The target is bacterial L-rhamnose mutarotase: MKRFGQVIKIKPEKLAYYRELHANPWKSVLDKIRECNIRNYSIFLLNDELLFAYFEYIGDNFEEDMQKMAADPETQRWWAETDPCQQPLELKEGEWWHTMEQIFYTK

The starting nanobody (VHH), numbered sequentially along the chain: QLQLVESGGGLVQAGGSLRLSCTASGSTHAMGWFRQGPGKEREFVAYIQGVAGSTYYADSVKGRFTISRDNAKNTLYLQMNSLKSEDTAVYYCAATLSPFFPGAKVWGKGTRVTVSS

Predicted structure:
Amino acid sequence: MKRFGQVIKIKPEKLAYYRELHANPWKSVLDKIRECNIRNYSIFLLNDELLFAYFEYIGDNFEEDMQKMAADPETQRWWAETDPCQQPLELKEGEWWHTMEQIFYTK
Amino acid sequence: QLQLVESGGGLVQAGGSLRLSCTASGSTHAMGWFRQGPGKEREFVAYIQGVAGSTYYADSVKGRFTISRDNAKNTLYLQMNSLKSEDTAVYYCAATLSPFFPGAKVWGKGTRVTVSS
């Protein structure tokens, strides 16, 4: 099992829409996330500025599962709604969500 | 494995135009172009994200270069107009598989662009 902690900025003018999207998530997107072996996916908001995500991956091949997710038309439509709300920390690095280093874990 | 194949590089006179292509072997989250000039570090050129298609450009190419993609063909384009000698570089296609996948940037082998004065 792998654990991921990630951070991205939210555009202030898009925050209300972003909250609405995640209050009423699309069932097809949730099903795909589960199919791709992602568990306990949570998004936290700090100061109306930063989004923090946590999720666990329980599969055997993360790259393969991420390729399945990218190939899903419903997931692509969902990203078309969520991506414009977000602002990556550094576009020049090619990362959307920035993955943070895990420095502590306990069962 | 995702693979990226660039094409369209070549020799062109200053002031001329060139169009680069990059075909991905599967679906991606975002795609972009980077370049490495002689004796320089690799630098960002342009980026296009997802189905929404938001575009971002380095200041040095704004107004001269246009990035676009054809999602049906998994193909990324870079239209380069008003080329200058400083645009001489190896141009690399890059892609990410998802917004979540850390270090998932996949690189092509590059295509050479030479701008003669």

All structures and effects described here are model predictions, and none has been checked by experiment.

## Round 1: V51N

V51N leaves predicted affinity about where it was. The binder's V51 rests against helix residues Q76 and A80 of the target, whereas asparagine only grazes Q76. That small patch of packing seems to contribute little, and the starting design remains the template for the next change.

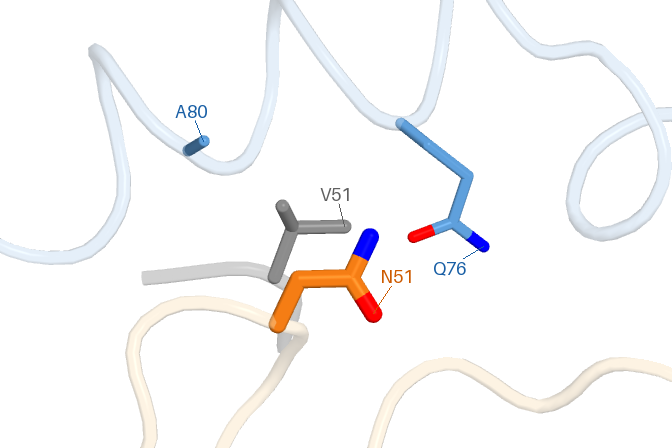
V51N beside target Q76 and A80, with the old side chain in gray, the new one in orange and target residues in blue. Throughout, dashed lines are the polar contacts of just the one model drawn; only those that persist from model to model count as bonds in the text.

## Round 2: P102E

With P102E, computed binding is essentially unchanged. Proline lies against target F4 and T99, while glutamate finds no lasting partner. The binder's F100 also loses target W97, and its F101 loses target M66. The contacts don't explain why these losses are tolerated. The template keeps proline.

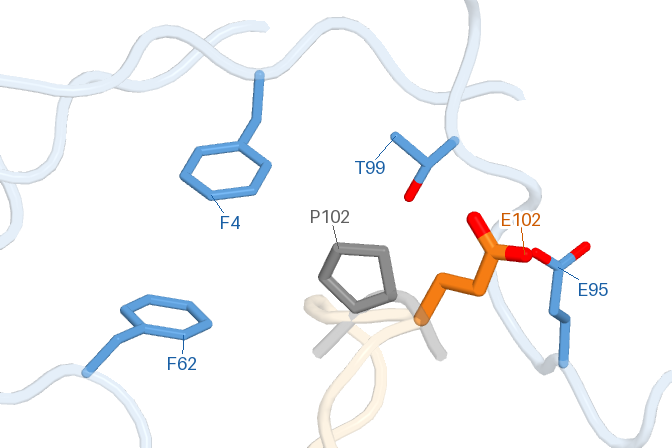
P102E with target F4, F62, E95 and T99.

## Round 3: T96K/L97N

The pair T96K/L97N is predicted to weaken binding. In the template, T96 skims target G94, and L97 sits against M66 and Q67 on a target helix. The variant cannot be placed reliably, so its contacts are unknown. Either the long, charged lysine or the loss of a hydrophobic leucine could be responsible, and neither change is kept.

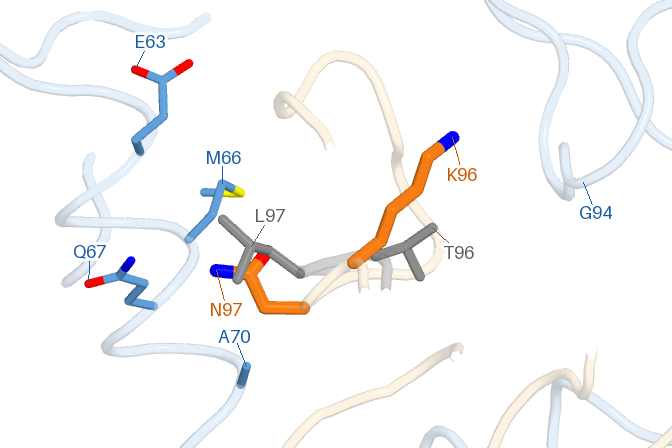
T96K/L97N with target E63, M66, Q67, A70 and G94.

## Round 4: L97N/P99M

Predicted affinity decreases with L97N/P99M. N97 retains leucine's contacts with target M66 and Q67 and adds A70. The binder's P99 nestles against target W79 and W96 and shares a backbone hydrogen bond with W97; methionine instead touches D83 and W96 and lacks that bond. The backbone of binder T28 also loses its bond to target Q76.

Proline's ring may hold the loop in a shape that suits the tryptophans, but the two changes cannot be separated here. Both are dropped.

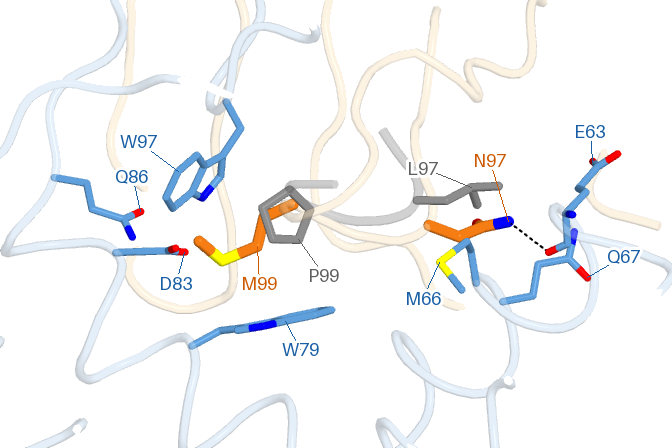
L97N/P99M among target residues including M66, Q67, W79, D83 and W97.

## Round 5: F101S

F101S improves the modelled interface. Phenylalanine lies across target helix residues F62, E63 and M66, while serine only brushes F62 and M66. Meanwhile, binder F100 trades target W97 for M66, and binder H29 gains packing against target D83. A plausible reading is that a small residue at 101 lets its neighbors settle more comfortably, which outweighs the ring's own contacts. This variant becomes the template.

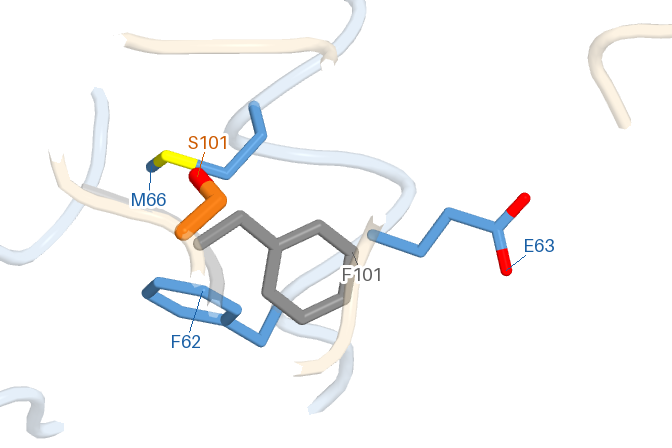
F101S next to target F62, E63 and M66.

## Round 6: L97I

Computed binding goes down with L97I. Isoleucine still meets target M66 and Q67 and even reaches E63, but binder F100 loses target M66 and binder F34 loses target E93. Branching closer to the backbone may fit this helix surface less well, so hydrophobicity alone is probably not enough. Leucine stays.

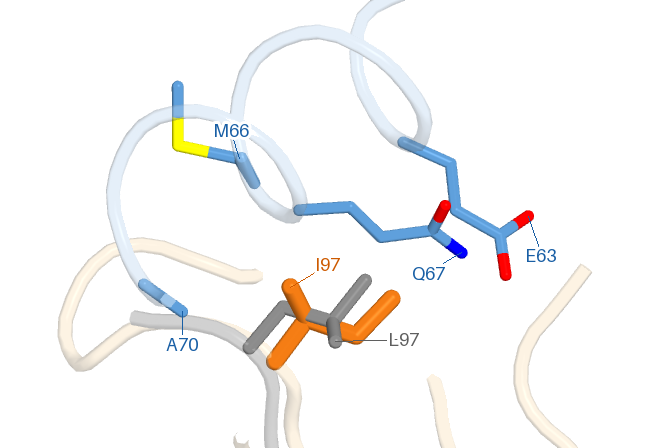
L97I alongside target E63, M66, Q67 and A70.

## Round 7: S54R

S54R makes no appreciable difference to predicted affinity. Serine has no stable target contact. Arginine reaches far enough to hydrogen-bond to the backbone of target Q86, but it also brings its positive charge near target K11. Attraction and repulsion may roughly cancel, and the change is not adopted.

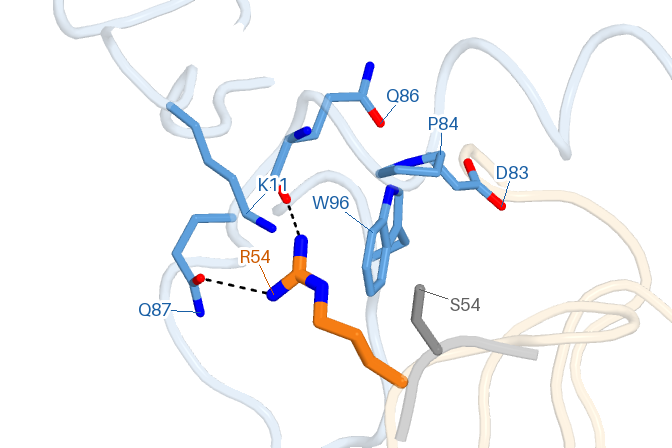
S54R with target residues including K11, P84, Q86 and Q87.

## Round 8: A52S

After A52S, computed binding holds steady. Alanine makes only glancing contact with target A80 and P84, and serine just skims P84. The added hydroxyl picks up no hydrogen bond to the target, which may be why it adds nothing. The template retains A52.

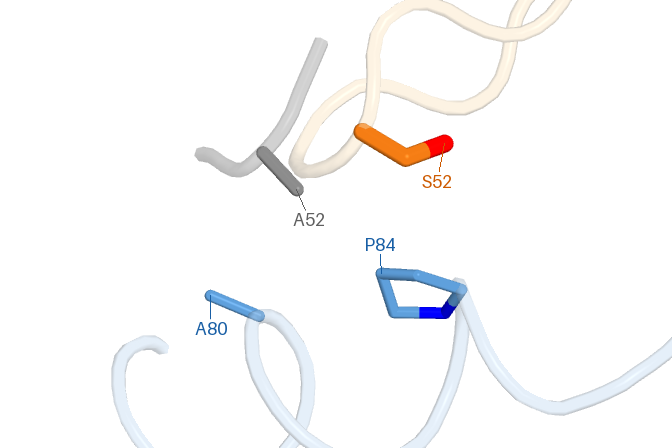
A52S near target A80 and P84.

## Round 9: S98N

The modelled interface deteriorates with S98N. Serine tucks against target W79, and asparagine touches both W79 and M66. Farther away, binder F34 and F44 lose their contacts with target loop residues E93 and L91, respectively. The larger side chain may shift the binder enough to loosen that side of the interface. S98 is retained.

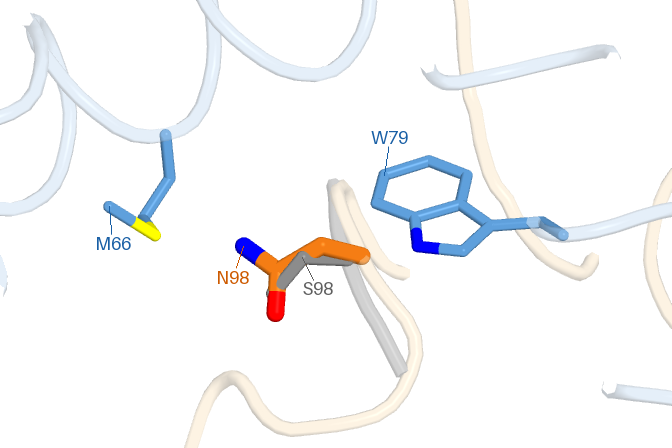
S98N with target M66 and W79.

## Round 10: H29V

H29V decreases predicted affinity sharply. Histidine fits against target W79, D83 and W96 and hydrogen-bonds to D83, while the valine variant has no dependable binding position. A flat, polar ring seems well matched to a site made of tryptophans and a carboxylate, and valine offers neither the ring nor the side-chain hydrogen bond. H29 remains in the template.

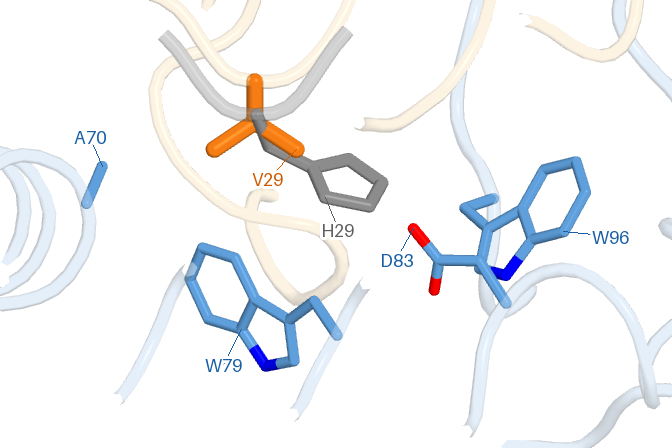
H29V with target A70, W79, D83 and W96.

## Round 11: S54W

S54W is predicted to leave binding much the same. Neither serine nor tryptophan engages the target consistently, although binder H29 loses its packing against target D83. Together with S54R, this suggests that position 54 has room for large side chains but gains little from them. The template is unchanged.

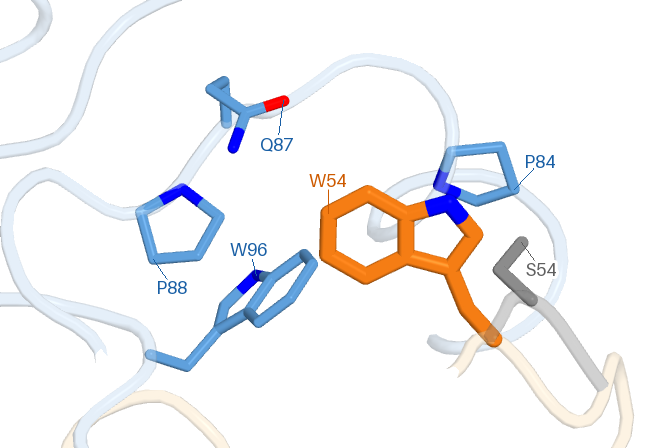
S54W with target P84, Q87, P88 and W96.

## Round 12: Y47D

Computed binding goes down steeply with Y47D. Tyrosine hydrogen-bonds to the backbone of target G94, which the much shorter aspartate hardly reaches. Other contacts rearrange, and binder T28 loses its backbone bond to target Q76. Beyond the missing reach, a negative charge may be unwelcome at a target loop where E93 and E95 flank G94. Tyrosine is kept.

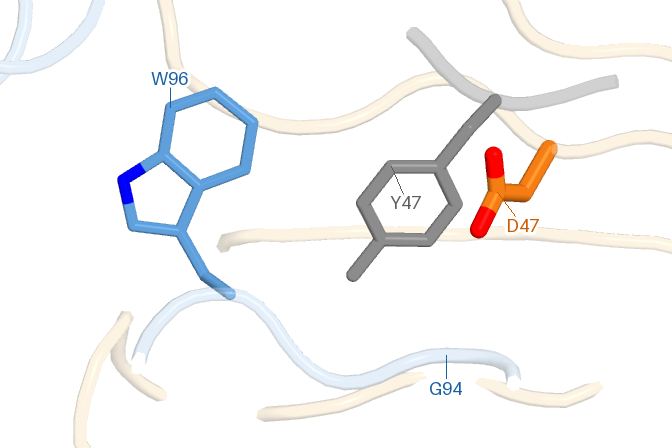
Y47D beside target G94 and W96.

## Round 13: A52Y/F100L

Together, A52Y/F100L decrease predicted affinity. Y52 rests on target R77 and A80, a closer engagement than alanine's. L100 keeps the backbone hydrogen bond to target Q6, still touches I38 and F55 and adds Y41, but it lacks phenylalanine's contacts with M66 and M69. Next door, binder P99 loses its backbone bond to target W97.

Leucine may underfill this hydrophobic pocket, although a cost from A52Y cannot be excluded. Neither change carries forward.

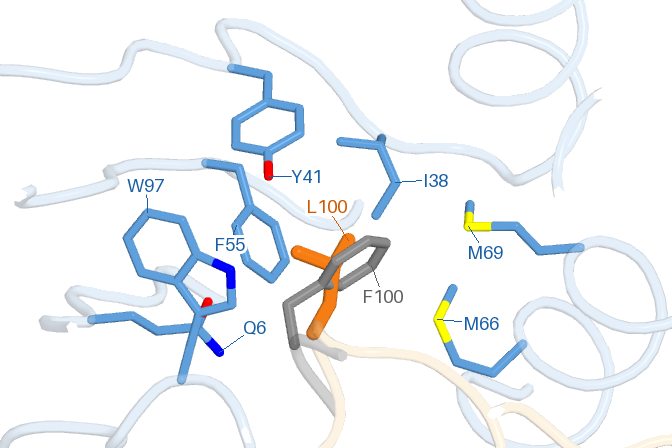
F100L among target Q6, I38, Y41, F55, M66, M69 and W97.

## Round 14: Q49D

Q49D is predicted to weaken binding greatly. Glutamine lies against target D83 and W96, whereas the aspartate variant yields no trustworthy arrangement of the complex. The likely problem is repulsion, since the change would put a carboxylate beside that of target D83. It is discarded.

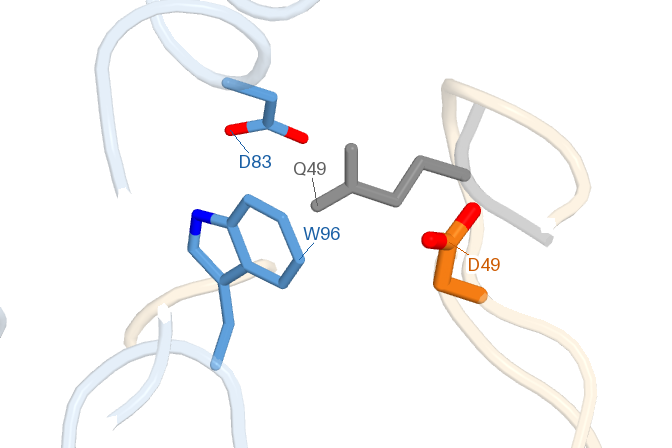
Q49D next to target D83 and W96.

## Round 15: Q49M/V51A

Predicted affinity increases with Q49M/V51A. Methionine keeps glutamine's contact with target W96 but not with D83. Alanine touches target A80 as valine did, and binder A52 now settles against target P84. A flexible, nonpolar methionine may suit the tryptophan, or the smaller residue at 51 may let the loop sit closer. Neither change is tested alone, so the credit belongs to the pair, and both enter the template.

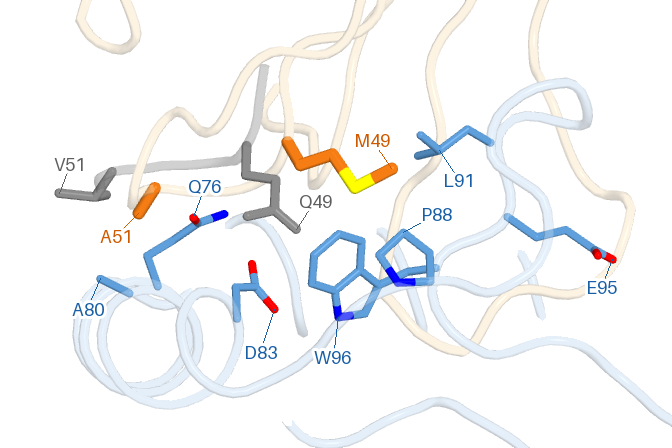
Q49M/V51A with target residues including Q76, A80, D83 and W96.

## Round 16: S101K

With S101K, the modelled interface deteriorates. Serine's light contacts with target F62 and M66 give way to equally light ones with F4, Q6 and T99, and binder P102 comes off target F62. Since both lysine and phenylalanine fare worse than serine, this position probably prefers a small side chain. S101 stays.

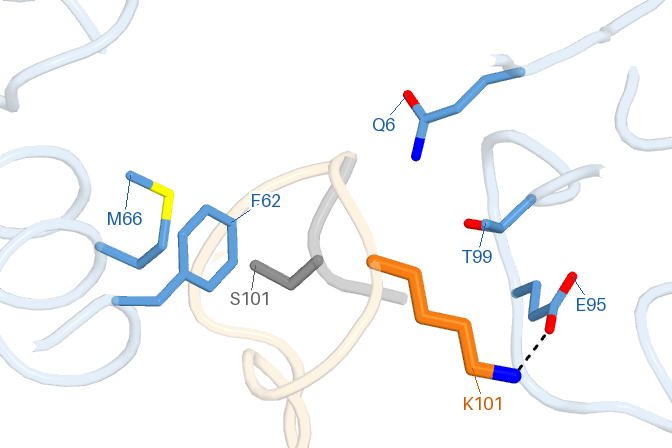
S101K with target Q6, F62, M66, E95 and T99.

## Round 17: K105D

Computed binding goes up substantially with K105D. Lysine hydrogen-bonds to the backbone of target E93, while aspartate gives up that bond and only grazes target F62 and E63. The gains appear elsewhere: binder F34, Y47 and M49 pick up target G94, L91 and D83, respectively. Against that, binder F44 loses target K92, and binder P99 loses target W96 and its backbone bond to W97.

The binder may be reseating in a more favorable position, but the contacts don't readily explain so large a gain, especially with an acidic residue near target E63. The change is kept.

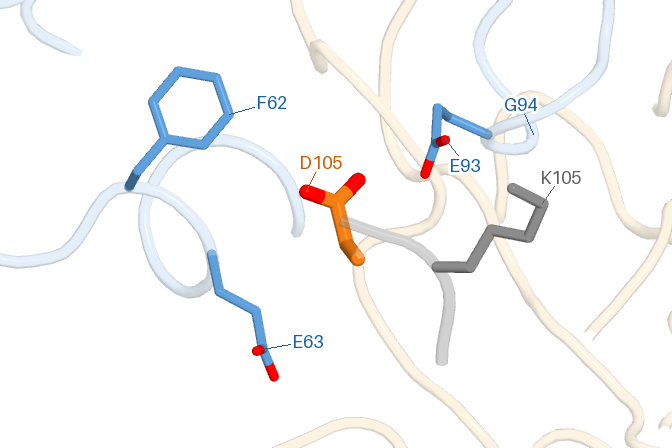
K105D with target F62, E63, E93 and G94.

## The best design and what the predictions favor

The top-ranked variant carries Q49M/V51A/F101S/K105D. Its predicted binding is far stronger than that of the starting design, and its interface is modelled with confidence.

Its sequence is: QLQLVESGGGLVQAGGSLRLSCTASGSTHAMGWFRQGPGKEREFVAYIMGAAGSTYYADSVKGRFTISRDNAKNTLYLQMNSLKSEDTAVYYCAATLSPFSPGADVWGKGTRVTVSS

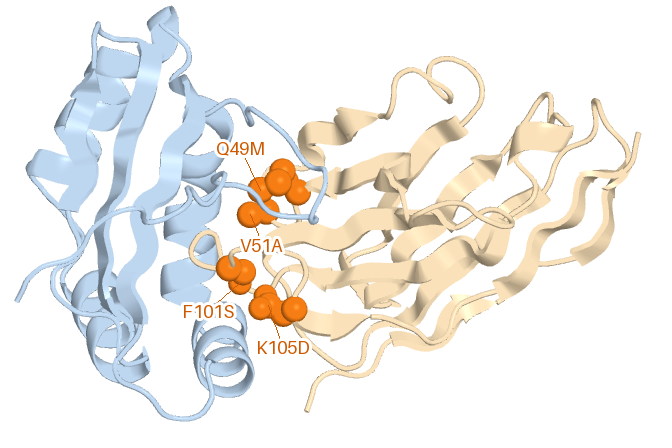
The whole final complex, with the target in pale blue, the binder in pale orange and the side chains that differ from the start as orange spheres.

Around the target's W79, D83 and W96 and its G94 loop, the predictions favor rings that can also hydrogen-bond: histidine at binder position 29 for target D83, and tyrosine at 47 for the backbone of target G94. Position 49 does best uncharged, with methionine favored in combination with alanine at 51. Valine at 29 and aspartate at 47 or 49 are the clearest things to avoid.

The binder's 97–101 stretch carries much of the remaining interface, and shape appears to matter here. The predictions favor leucine at 97 against the target's M66 helix and small serines at 98 and 101. Proline at 99 sits against target W79, and phenylalanine at 100 fills a pocket lined by target I33, I38, Y41, F55, M66 and M69. Both look worth keeping, though the evidence comes only from paired changes.

At binder position 105, aspartate is strongly favored over lysine despite making little direct contact. The single changes tried at 51, 52, 54 and 102 make little difference. Extra contact at one residue is a poor guide for this target, as positions 97, 98 and 101 show, so judge each change by its predicted effect on the whole interface.